# Mutating a minibinder against a CSD domain-containing protein

The target is a CSD domain-containing protein with this sequence: MAPRQVGIVKSFNDEKGFGLITPAGGGADLFVHFRNIQASGFKSLKEGQQVTFVAVQGQKGMQANEVITEE

The starting design was a 92-residue minibinder: GPLSPAAREVRRQVEERPEDQRDGLVKNFATQLEDAVRAIEEGEVDGEELRRLVPSKAIAVEVLTLLERLSRGRNEENARRLRRIRERLLRQ

Predicted starting complex, target first:
């Protein structure tokens, strides 16, 4: 089980449903798709939102899974 | 009549976006609703994916209708897509 990390939403394209998360602990930005957001209701993120997530290796680089918004 | 709490929240989320970003958000919400309807069409008996988005099928229809109305005269591609998703859901 990979550790849960903290990050900040760097960008999120509402139309395409994906964006980037900057990890608080350093390292490369992670890709996030709306399907990987754990939320009740419609899933979207806003720039500057604090999130927690699990980092995984995806086909196009590091991806954030199980993304939970703090605000 | 008055909107349900879920539909009011959807309207609020769309309206809080800058005007030039509203169509993109509506398109994304349409995708989430379409994925949920597709799951039902493919055999999800209890509509679990749809219930993660909205409390009931009736509310999903209300939200689809609201989003279509918000799109008419503004983004006709979104409006047509939302109408088709609603029609698919009602056949279930």
């Amino acid at each position: 089980m990979a550790p849960r990390q903290v990050g900040i939403v760097k960008s999120f394209n509402d139309e395409k449903g994906f964006g980037l998360i900057t990890p608080a602990g350093g390292g490369a930005d992670l890709f996030v798709h709306f399907r990987n957001i754990q939320a009740s209701g419609f899933k979207s993120l806003k720039e500057g939102q604090q999130v927690t997530f699990v980092a995984v290796q995806g086909q196009k680089g590091m991806q954030a899974n199980e993304v939970i918004t703090e605000e | 009549g008055p909107l349900s709490p879920a539909a009011r929240e959807v309207r609020r989320q769309v309206e809080e976006r800058p005007e030039d970003q509203r169509d993109g958000l509506v398109k994304n919400f349409a995708t989430q609703l379409e994925d949920a309807v597709r799951a039902i069409e493919e055999g999800e008996v209890d509509g679990e994916e749809l219930r993660r988005l909205v409390p009931s099928k009736a509310i999903a229809v209300e939200v689809l209708t609201l989003l279509e109305r918000l799109s008419r005269g503004r983004n006709e591609e979104n409006a047509r897509r939302l109408r088709r998703i609603r029609e698919r859901l009602l056949r279930q």

The target site consisted mostly of loops, spanning Asp14 to Gly17, Phe34 and Arg35, and Ala39 to Glu47. In the starting model, side chains from several binder helices gathered around target Phe42, while charged ones paired with target Asp14, Glu15, Arg35 and Lys46.

All structures and binding outcomes here were computed, and none was measured in an assay. Each design was made from the incumbent, the best design up to that point, and its mutations were kept only if it outperformed that incumbent. Mutated positions always belong to the binder.

## Design 1: Gly24Asn and Arg52Asn

Gly24, in helix 2, grazed target Asp14 and Glu15, while Arg52, in helix 3, made a backbone-to-backbone hydrogen bond with target Gly41. Predicted affinity fell sharply, and no reliable binding pose emerged. A backbone bond does not require arginine, so crowding at position 24 or altered local geometry may have been responsible.

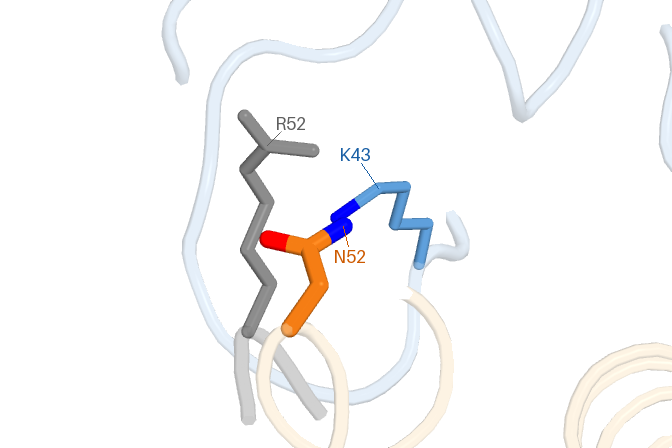
Arg52Asn near target Lys43, with the old side chain in gray, the new one in orange and target residues in blue. These views use one predicted model apiece and draw its polar contacts as dashes; the text follows the consensus of the predictions, so the two can differ.

## Design 2: Val10Leu and Glu16Tyr

Both positions lay in helix 1, where Val10 packed against target Phe42 and Glu16 formed a salt bridge with target Lys46. This was a much poorer predicted binder, with an uncertain placement. Leucine may have been too long for the space, and tyrosine cannot form a salt bridge, but their effects were not separated.

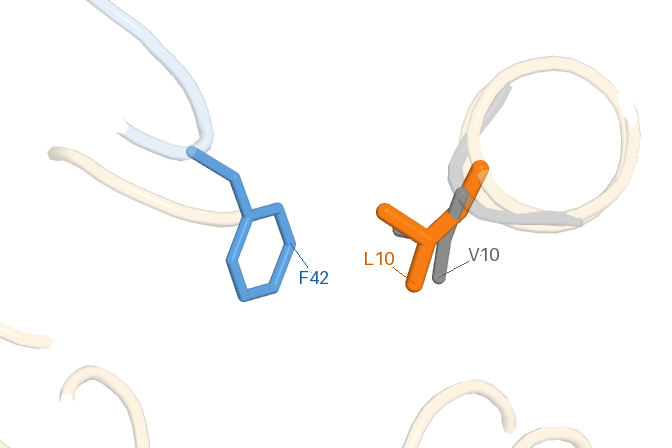
Val10Leu beside target Phe42.

## Design 3: Phe29Trp and Val54Ile

Phe29 in helix 2 and Val54 in a loop both rested against target Phe42. The pair of mutations was predicted to bind worse, and the model settled on no convincing complex. Both kept hydrophobic character while adding bulk, which suggests limited room around the target ring.

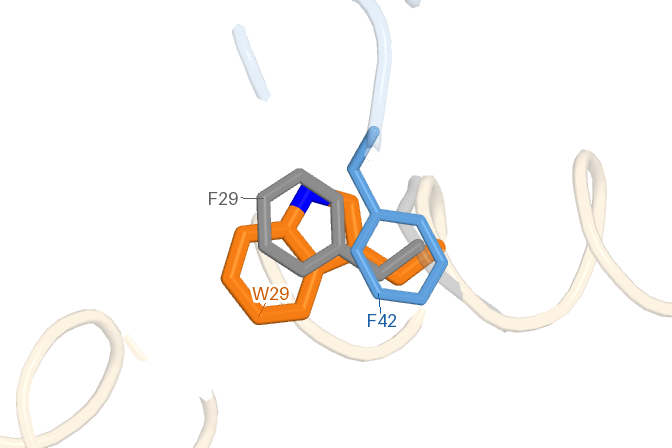
Phe29Trp beside target Phe42.

## Design 4: Arg17Asp and Val63Tyr

Loop residue Arg17 formed a salt bridge with target Asp14, hydrogen-bonded to target Ser44 and lay against target Lys46. Val63, in helix 4, touched target Phe42. Predicted affinity dropped steeply, leaving no trustworthy pose. Aspartate would bring a negative charge toward target Asp14, and tyrosine could crowd target Phe42.

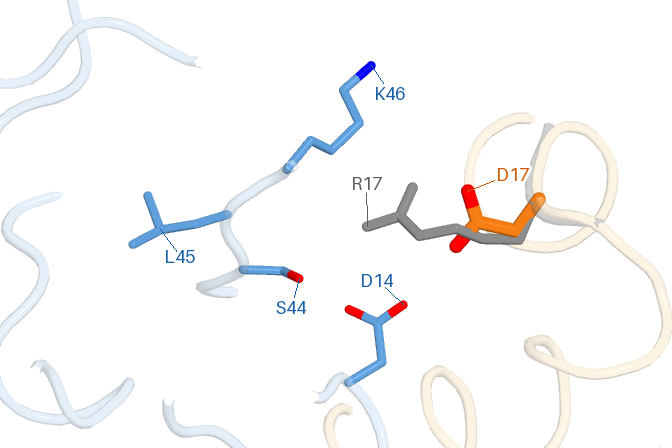
Arg17Asp, overlaid on the earlier design's pose, with target Asp14, Ser44, Leu45 and Lys46.

## Design 5: Phe29Val, Asp35Val, Arg52Leu and Leu53Arg

Phe29 and Leu53 flanked target Phe42, Asp35 in helix 2 paired with target Arg35, and Arg52 bonded to target Gly41 through the backbone. The combination was expected to hurt greatly and could not be placed with confidence. It removed an acid, shrank one hydrophobic contact and put a charge at another, so several causes were plausible.

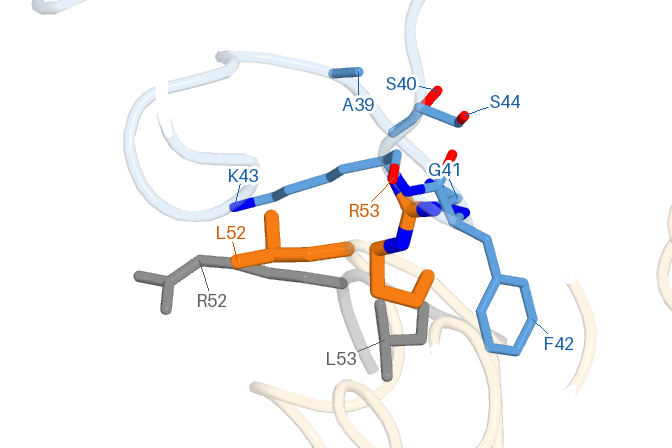
Arg52Leu and Leu53Arg, overlaid on the earlier design's pose, with target Ala39 through Ser44.

## Design 6: Val63Phe

Val63 contacted target Phe42 from helix 4. With phenylalanine there, predicted affinity fell and the binding mode became uncertain. Aromatic rings often pack well together, but only where there is space. As with the earlier tyrosine, a ring was probably too large for this position.

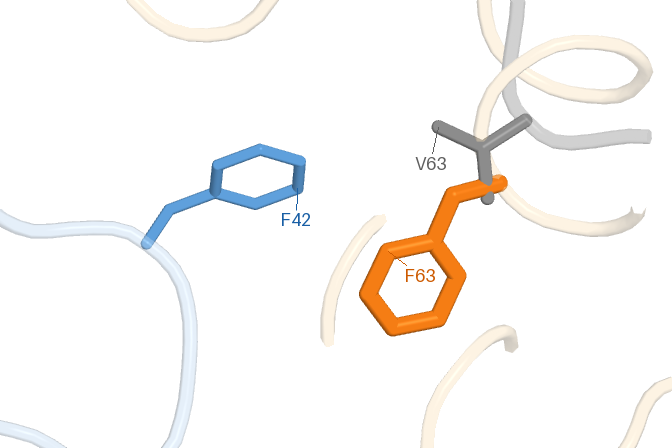
Val63Phe beside target Phe42.

## Design 7: Leu25Phe, Asn28Ser, Gln32Glu and Leu33Asn

Along helix 2, Leu25 leaned on target Asp14, and Asn28 brushed target Asp14 to Gly17, Phe34 and Lys43. Gln32 packed against target Phe34, Phe42 and Lys43 and hydrogen-bonded to the Lys43 backbone, while Leu33 touched target Phe42.

The design was predicted to bind far worse and had no dependable pose. Glutamate lacks glutamine's hydrogen bond donor, and asparagine is a poor substitute for hydrophobic leucine, though neither change was isolated.

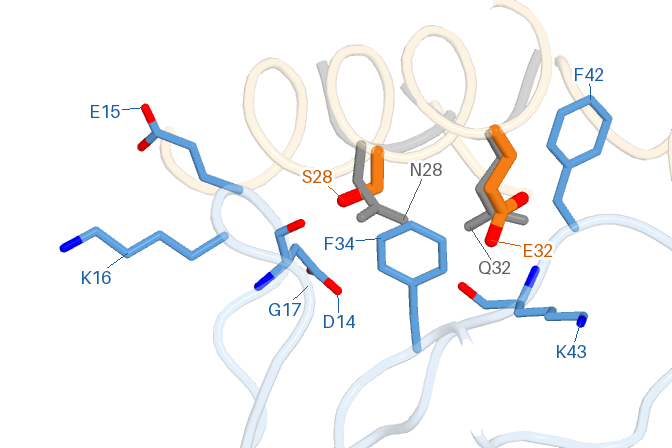
Gln32Glu and Asn28Ser, overlaid on the earlier design's pose, near target Asp14 to Gly17, Phe34, Phe42 and Lys43.

## Design 8: Gly24Phe, Asn28Glu, Phe29Met and Leu33Tyr

Gly24 and Asn28 lightly touched the target loop carrying Asp14 and Glu15, while Phe29 and Leu33 lined target Phe42. The result was a far poorer predicted binder whose orientation remained unresolved. Added bulk and negative charge beside an acidic loop could explain this, as could disturbed packing around target Phe42.

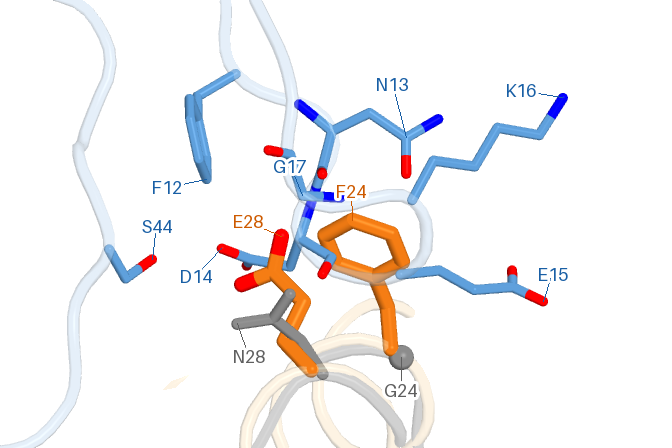
Asn28Glu and Gly24Phe, overlaid on the earlier design's pose, with target Phe12 through Gly17 and Ser44.

## Design 9: Asp35Tyr

Asp35 supplied the salt bridge to target Arg35. Tyrosine lowered predicted affinity, and no credible complex was found. An aromatic ring can stack against arginine, but here that apparently could not replace the charge pair.

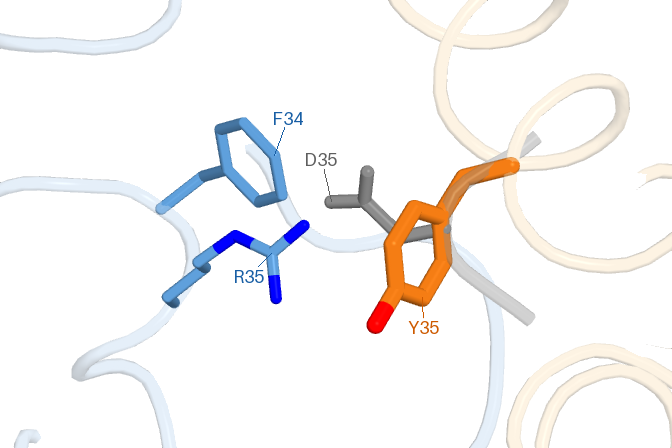
Asp35Tyr near target Phe34 and Arg35.

## Design 10: Asp35Trp

The same partner of target Arg35 was exchanged for a larger aromatic. This too was predicted to bind worse than the incumbent, without a well-defined pose. Losing the negative charge was the simplest explanation for both results, although bulk may have contributed.

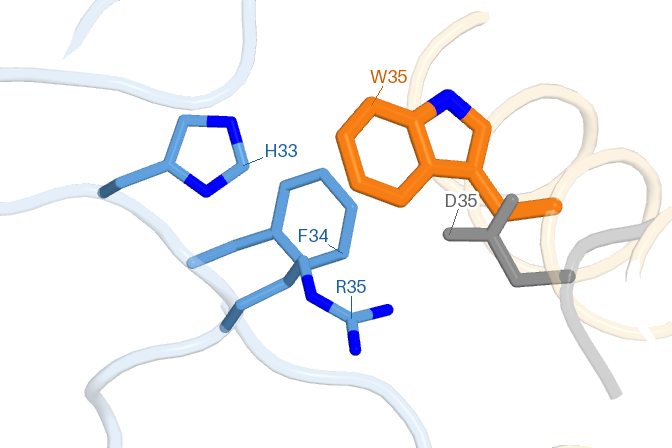
Asp35Trp near target His33, Phe34 and Arg35.

## Design 11: Phe29Ile, Leu33Ala, Asp35Lys and Leu53Gln

Phe29, Leu33 and Leu53 all packed against target Phe42, and Asp35 paired with target Arg35. Predicted affinity fell a long way, and the docking was unreliable. Smaller or more polar residues probably left the target ring poorly covered, while lysine would face a like charge.

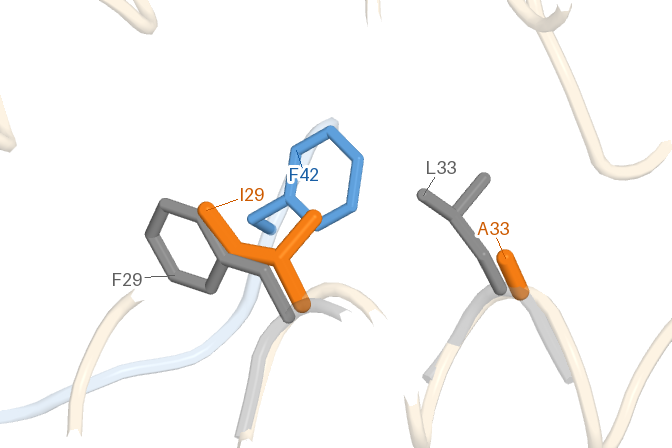
Phe29Ile and Leu33Ala, overlaid on the earlier design's pose, beside target Phe42.

## Design 12: Arg17Glu

Arg17 linked target Asp14, Ser44 and Lys46. This single mutation was expected to hurt severely, and the model lost a definite pose. Glutamate could have paired with target Lys46, but the result suggests that the salt bridge to target Asp14 and arginine's hydrogen bonding mattered more.

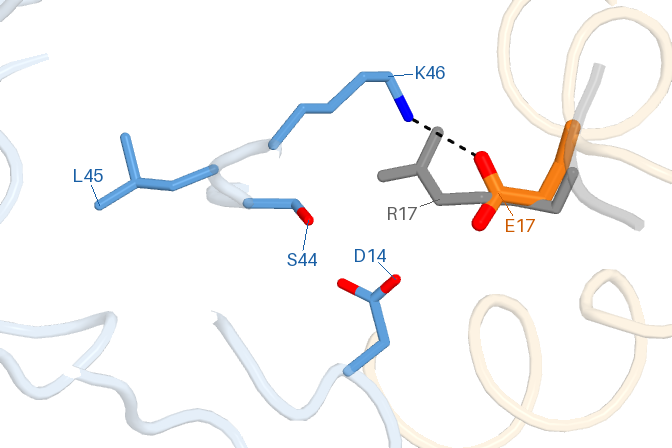
Arg17Glu among target Asp14, Ser44, Leu45 and Lys46.

## Design 13: Gln21Arg

Gln21, in helix 2, made only glancing contact with target Asp14. Predicted affinity rose, and this design became the incumbent. Arg21 still only skimmed target Asp14, so direct contacts did not explain the gain. Longer-range attraction to the acidic loop is one possibility.

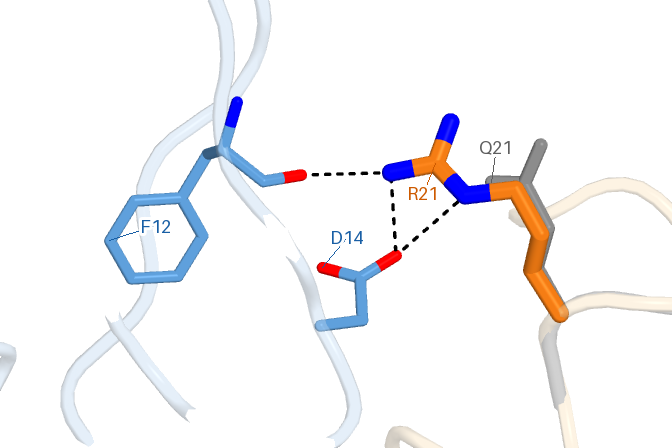
Gln21Arg near target Phe12 and Asp14.

## Design 14: Asn28Tyr

In the new incumbent, Asn28 packed against target Phe34. Tyrosine made a much poorer predicted binder with no secure placement. Its ring may not have fitted between the target loops. Serine and glutamate had also appeared here in losing designs, so size need not be the only requirement.

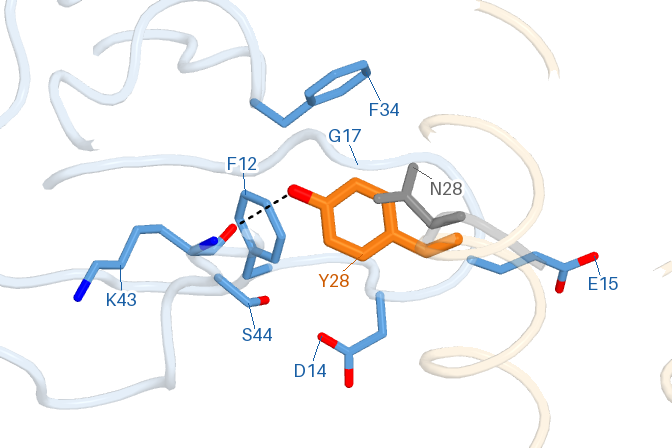
Asn28Tyr near target Asp14, Glu15, Gly17, Phe34 and Lys43.

## Design 15: Arg17His and Gln32Leu

Arg17 contacted target Asp14, Ser44 and Lys46. Gln32 lay against target Phe34 and Phe42 and hydrogen-bonded to the backbone of target Lys43. The design was predicted to bind much worse, and its pose was doubtful. Histidine is shorter than arginine and mostly neutral, and leucine's side chain cannot hydrogen-bond, so either could have removed a polar anchor.

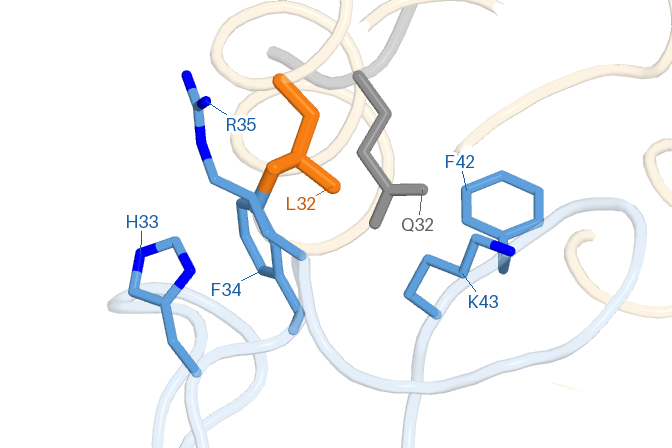
Gln32Leu near target Phe34, Phe42 and Lys43.

## Design 16: Glu9Arg and Asp35Glu

Glu9, in helix 1, had no persistent target contact, whereas Asp35 paired with target Arg35. This was a better predicted binder, and it took over as incumbent with Arg21 retained.

Glu35 kept the salt bridge, Arg9 found no steady partner, and binder Val54 lost contact with target Phe42. The longer acid may have reached its partner more comfortably, but an indirect contribution from Arg9 could not be excluded.

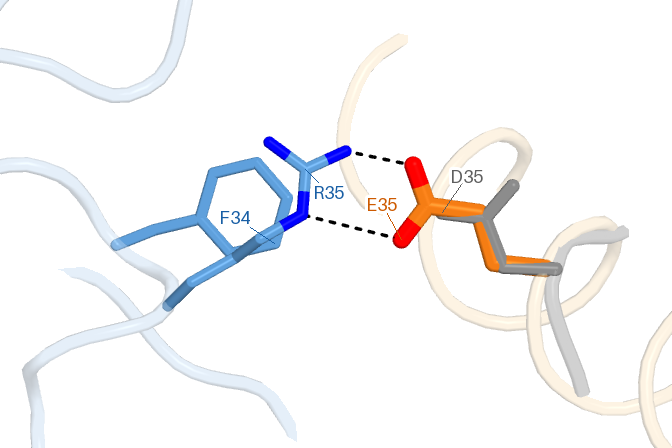
Asp35Glu near target Phe34 and Arg35.

## Design 17: Phe29Trp

Phe29 packed against target Phe42, and this time tryptophan was introduced alone. Predicted affinity fell substantially.

Trp29 still touched target Phe42, now joined by binder Leu25 and Asn28, and binder Thr31 met target Phe34. However, Val10 left target Phe42, the salt bridge from Glu16 to target Lys46 broke, and Arg17 stopped packing against target Asp14. The larger ring probably shifted the binder, and the new contacts did not compensate.

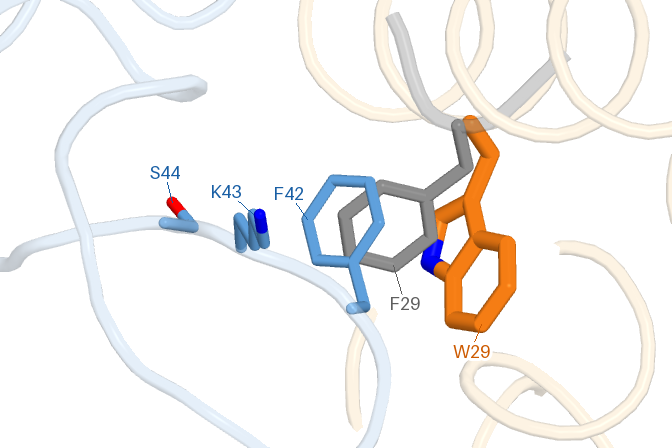
Phe29Trp near target Phe42, Lys43 and Ser44.

## Design 18: Lys27His, Arg52Lys, Leu53Val and Asn75Ser

Lys27, in helix 2, packed against target Glu15 and formed a salt bridge with it. Arg52 bonded to the backbone of target Gly41, Leu53 touched target Phe42, and loop residue Asn75 had no lasting target contact. Together the mutations were expected to help, and all were carried into a new incumbent.

His27 kept the packing without the salt bridge, Lys52 and Val53 preserved their predecessors' contacts, and Ser75 still had no regular partner. Binder Glu16 lost its salt bridge to target Lys46, and Arg17 came close to that like charge. These contacts did not account for the gain, and no single mutation could be credited.

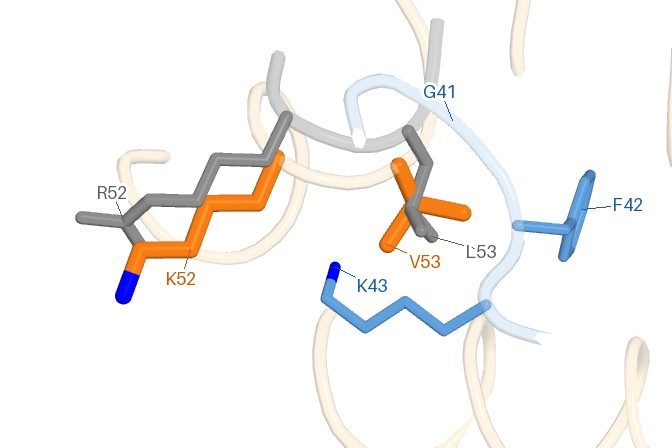
Arg52Lys and Leu53Val near target Gly41, Phe42 and Lys43.

## Design 19: Gln32Ile and Glu35Asp

Gln32 packed against target Phe34, Phe42 and Lys43 and hydrogen-bonded to the Lys43 backbone, while Glu35 paired with target Arg35. Predicted affinity fell heavily, with no clear pose, and both mutations were dropped. Aspartate had supported the salt bridge in earlier incumbents, making the loss of glutamine the likelier cause, though it was not tested alone.

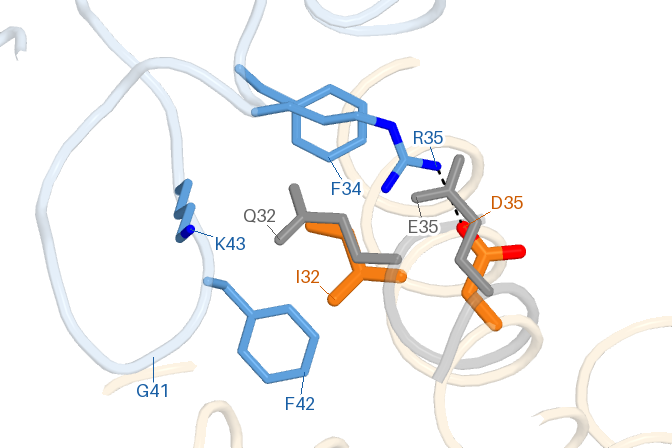
Gln32Ile and Glu35Asp near target Phe34, Arg35 and Gly41 to Lys43.

## The final design

Design 18 was the best overall, with this sequence: GPLSPAARRVRRQVEERPEDRRDGLVHNFATQLEEAVRAIEEGEVDGEELRKVVPSKAIAVEVLTLLERLSRGRSEENARRLRRIRERLLRQ

It carried Glu9Arg, Gln21Arg, Lys27His, Asp35Glu, Arg52Lys, Leu53Val and Asn75Ser. It was predicted to bind far better than the starting design, and its interface was modelled with confidence.

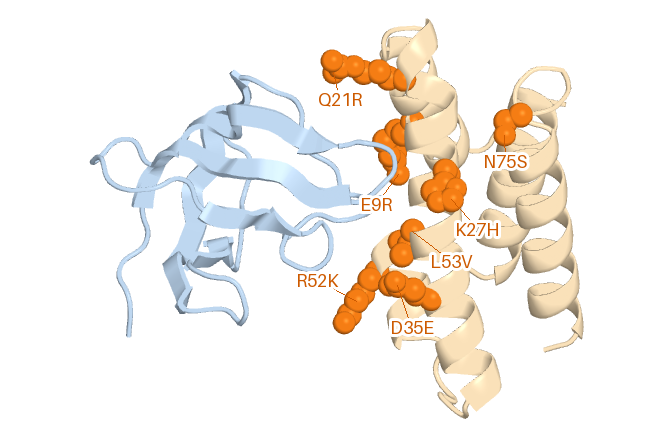
The whole final complex, with the target in pale blue, the binder in pale orange and side chains that differ from the start as orange spheres.

## What this target wants from a binder

The predictions favored a closely fitted hydrophobic pocket for target Phe42, built from binder Val10, Phe29, Leu33, Val53 and Val63. Tryptophan at 29 and phenylalanine at 63 each lowered predicted affinity alone. Designs that put polar residues at 33 or 53 also fared badly, always alongside other changes.

Around that pocket, the models favored arginine at binder position 17, pairing with target Asp14 and, in the final design, hydrogen-bonding to the backbone of target Leu45. They also favored an acid at 35 facing target Arg35, and glutamine at 32 to combine packing with a hydrogen bond to the target Lys43 backbone. Position 52 reached target Gly41 through its backbone with either arginine or lysine.

Against the target's acidic loop, binder Leu25 packed on Asp14, His27 packed on Glu15, and Asn28 hydrogen-bonded to the Glu15 backbone, with arginine favored nearby at 21. The salt bridges to target Glu15 and Lys46 appeared dispensable. The predictions argued most directly against an acid at 17, against losing the acid at 35, and against bulkier aromatics at 28, 29 and 63.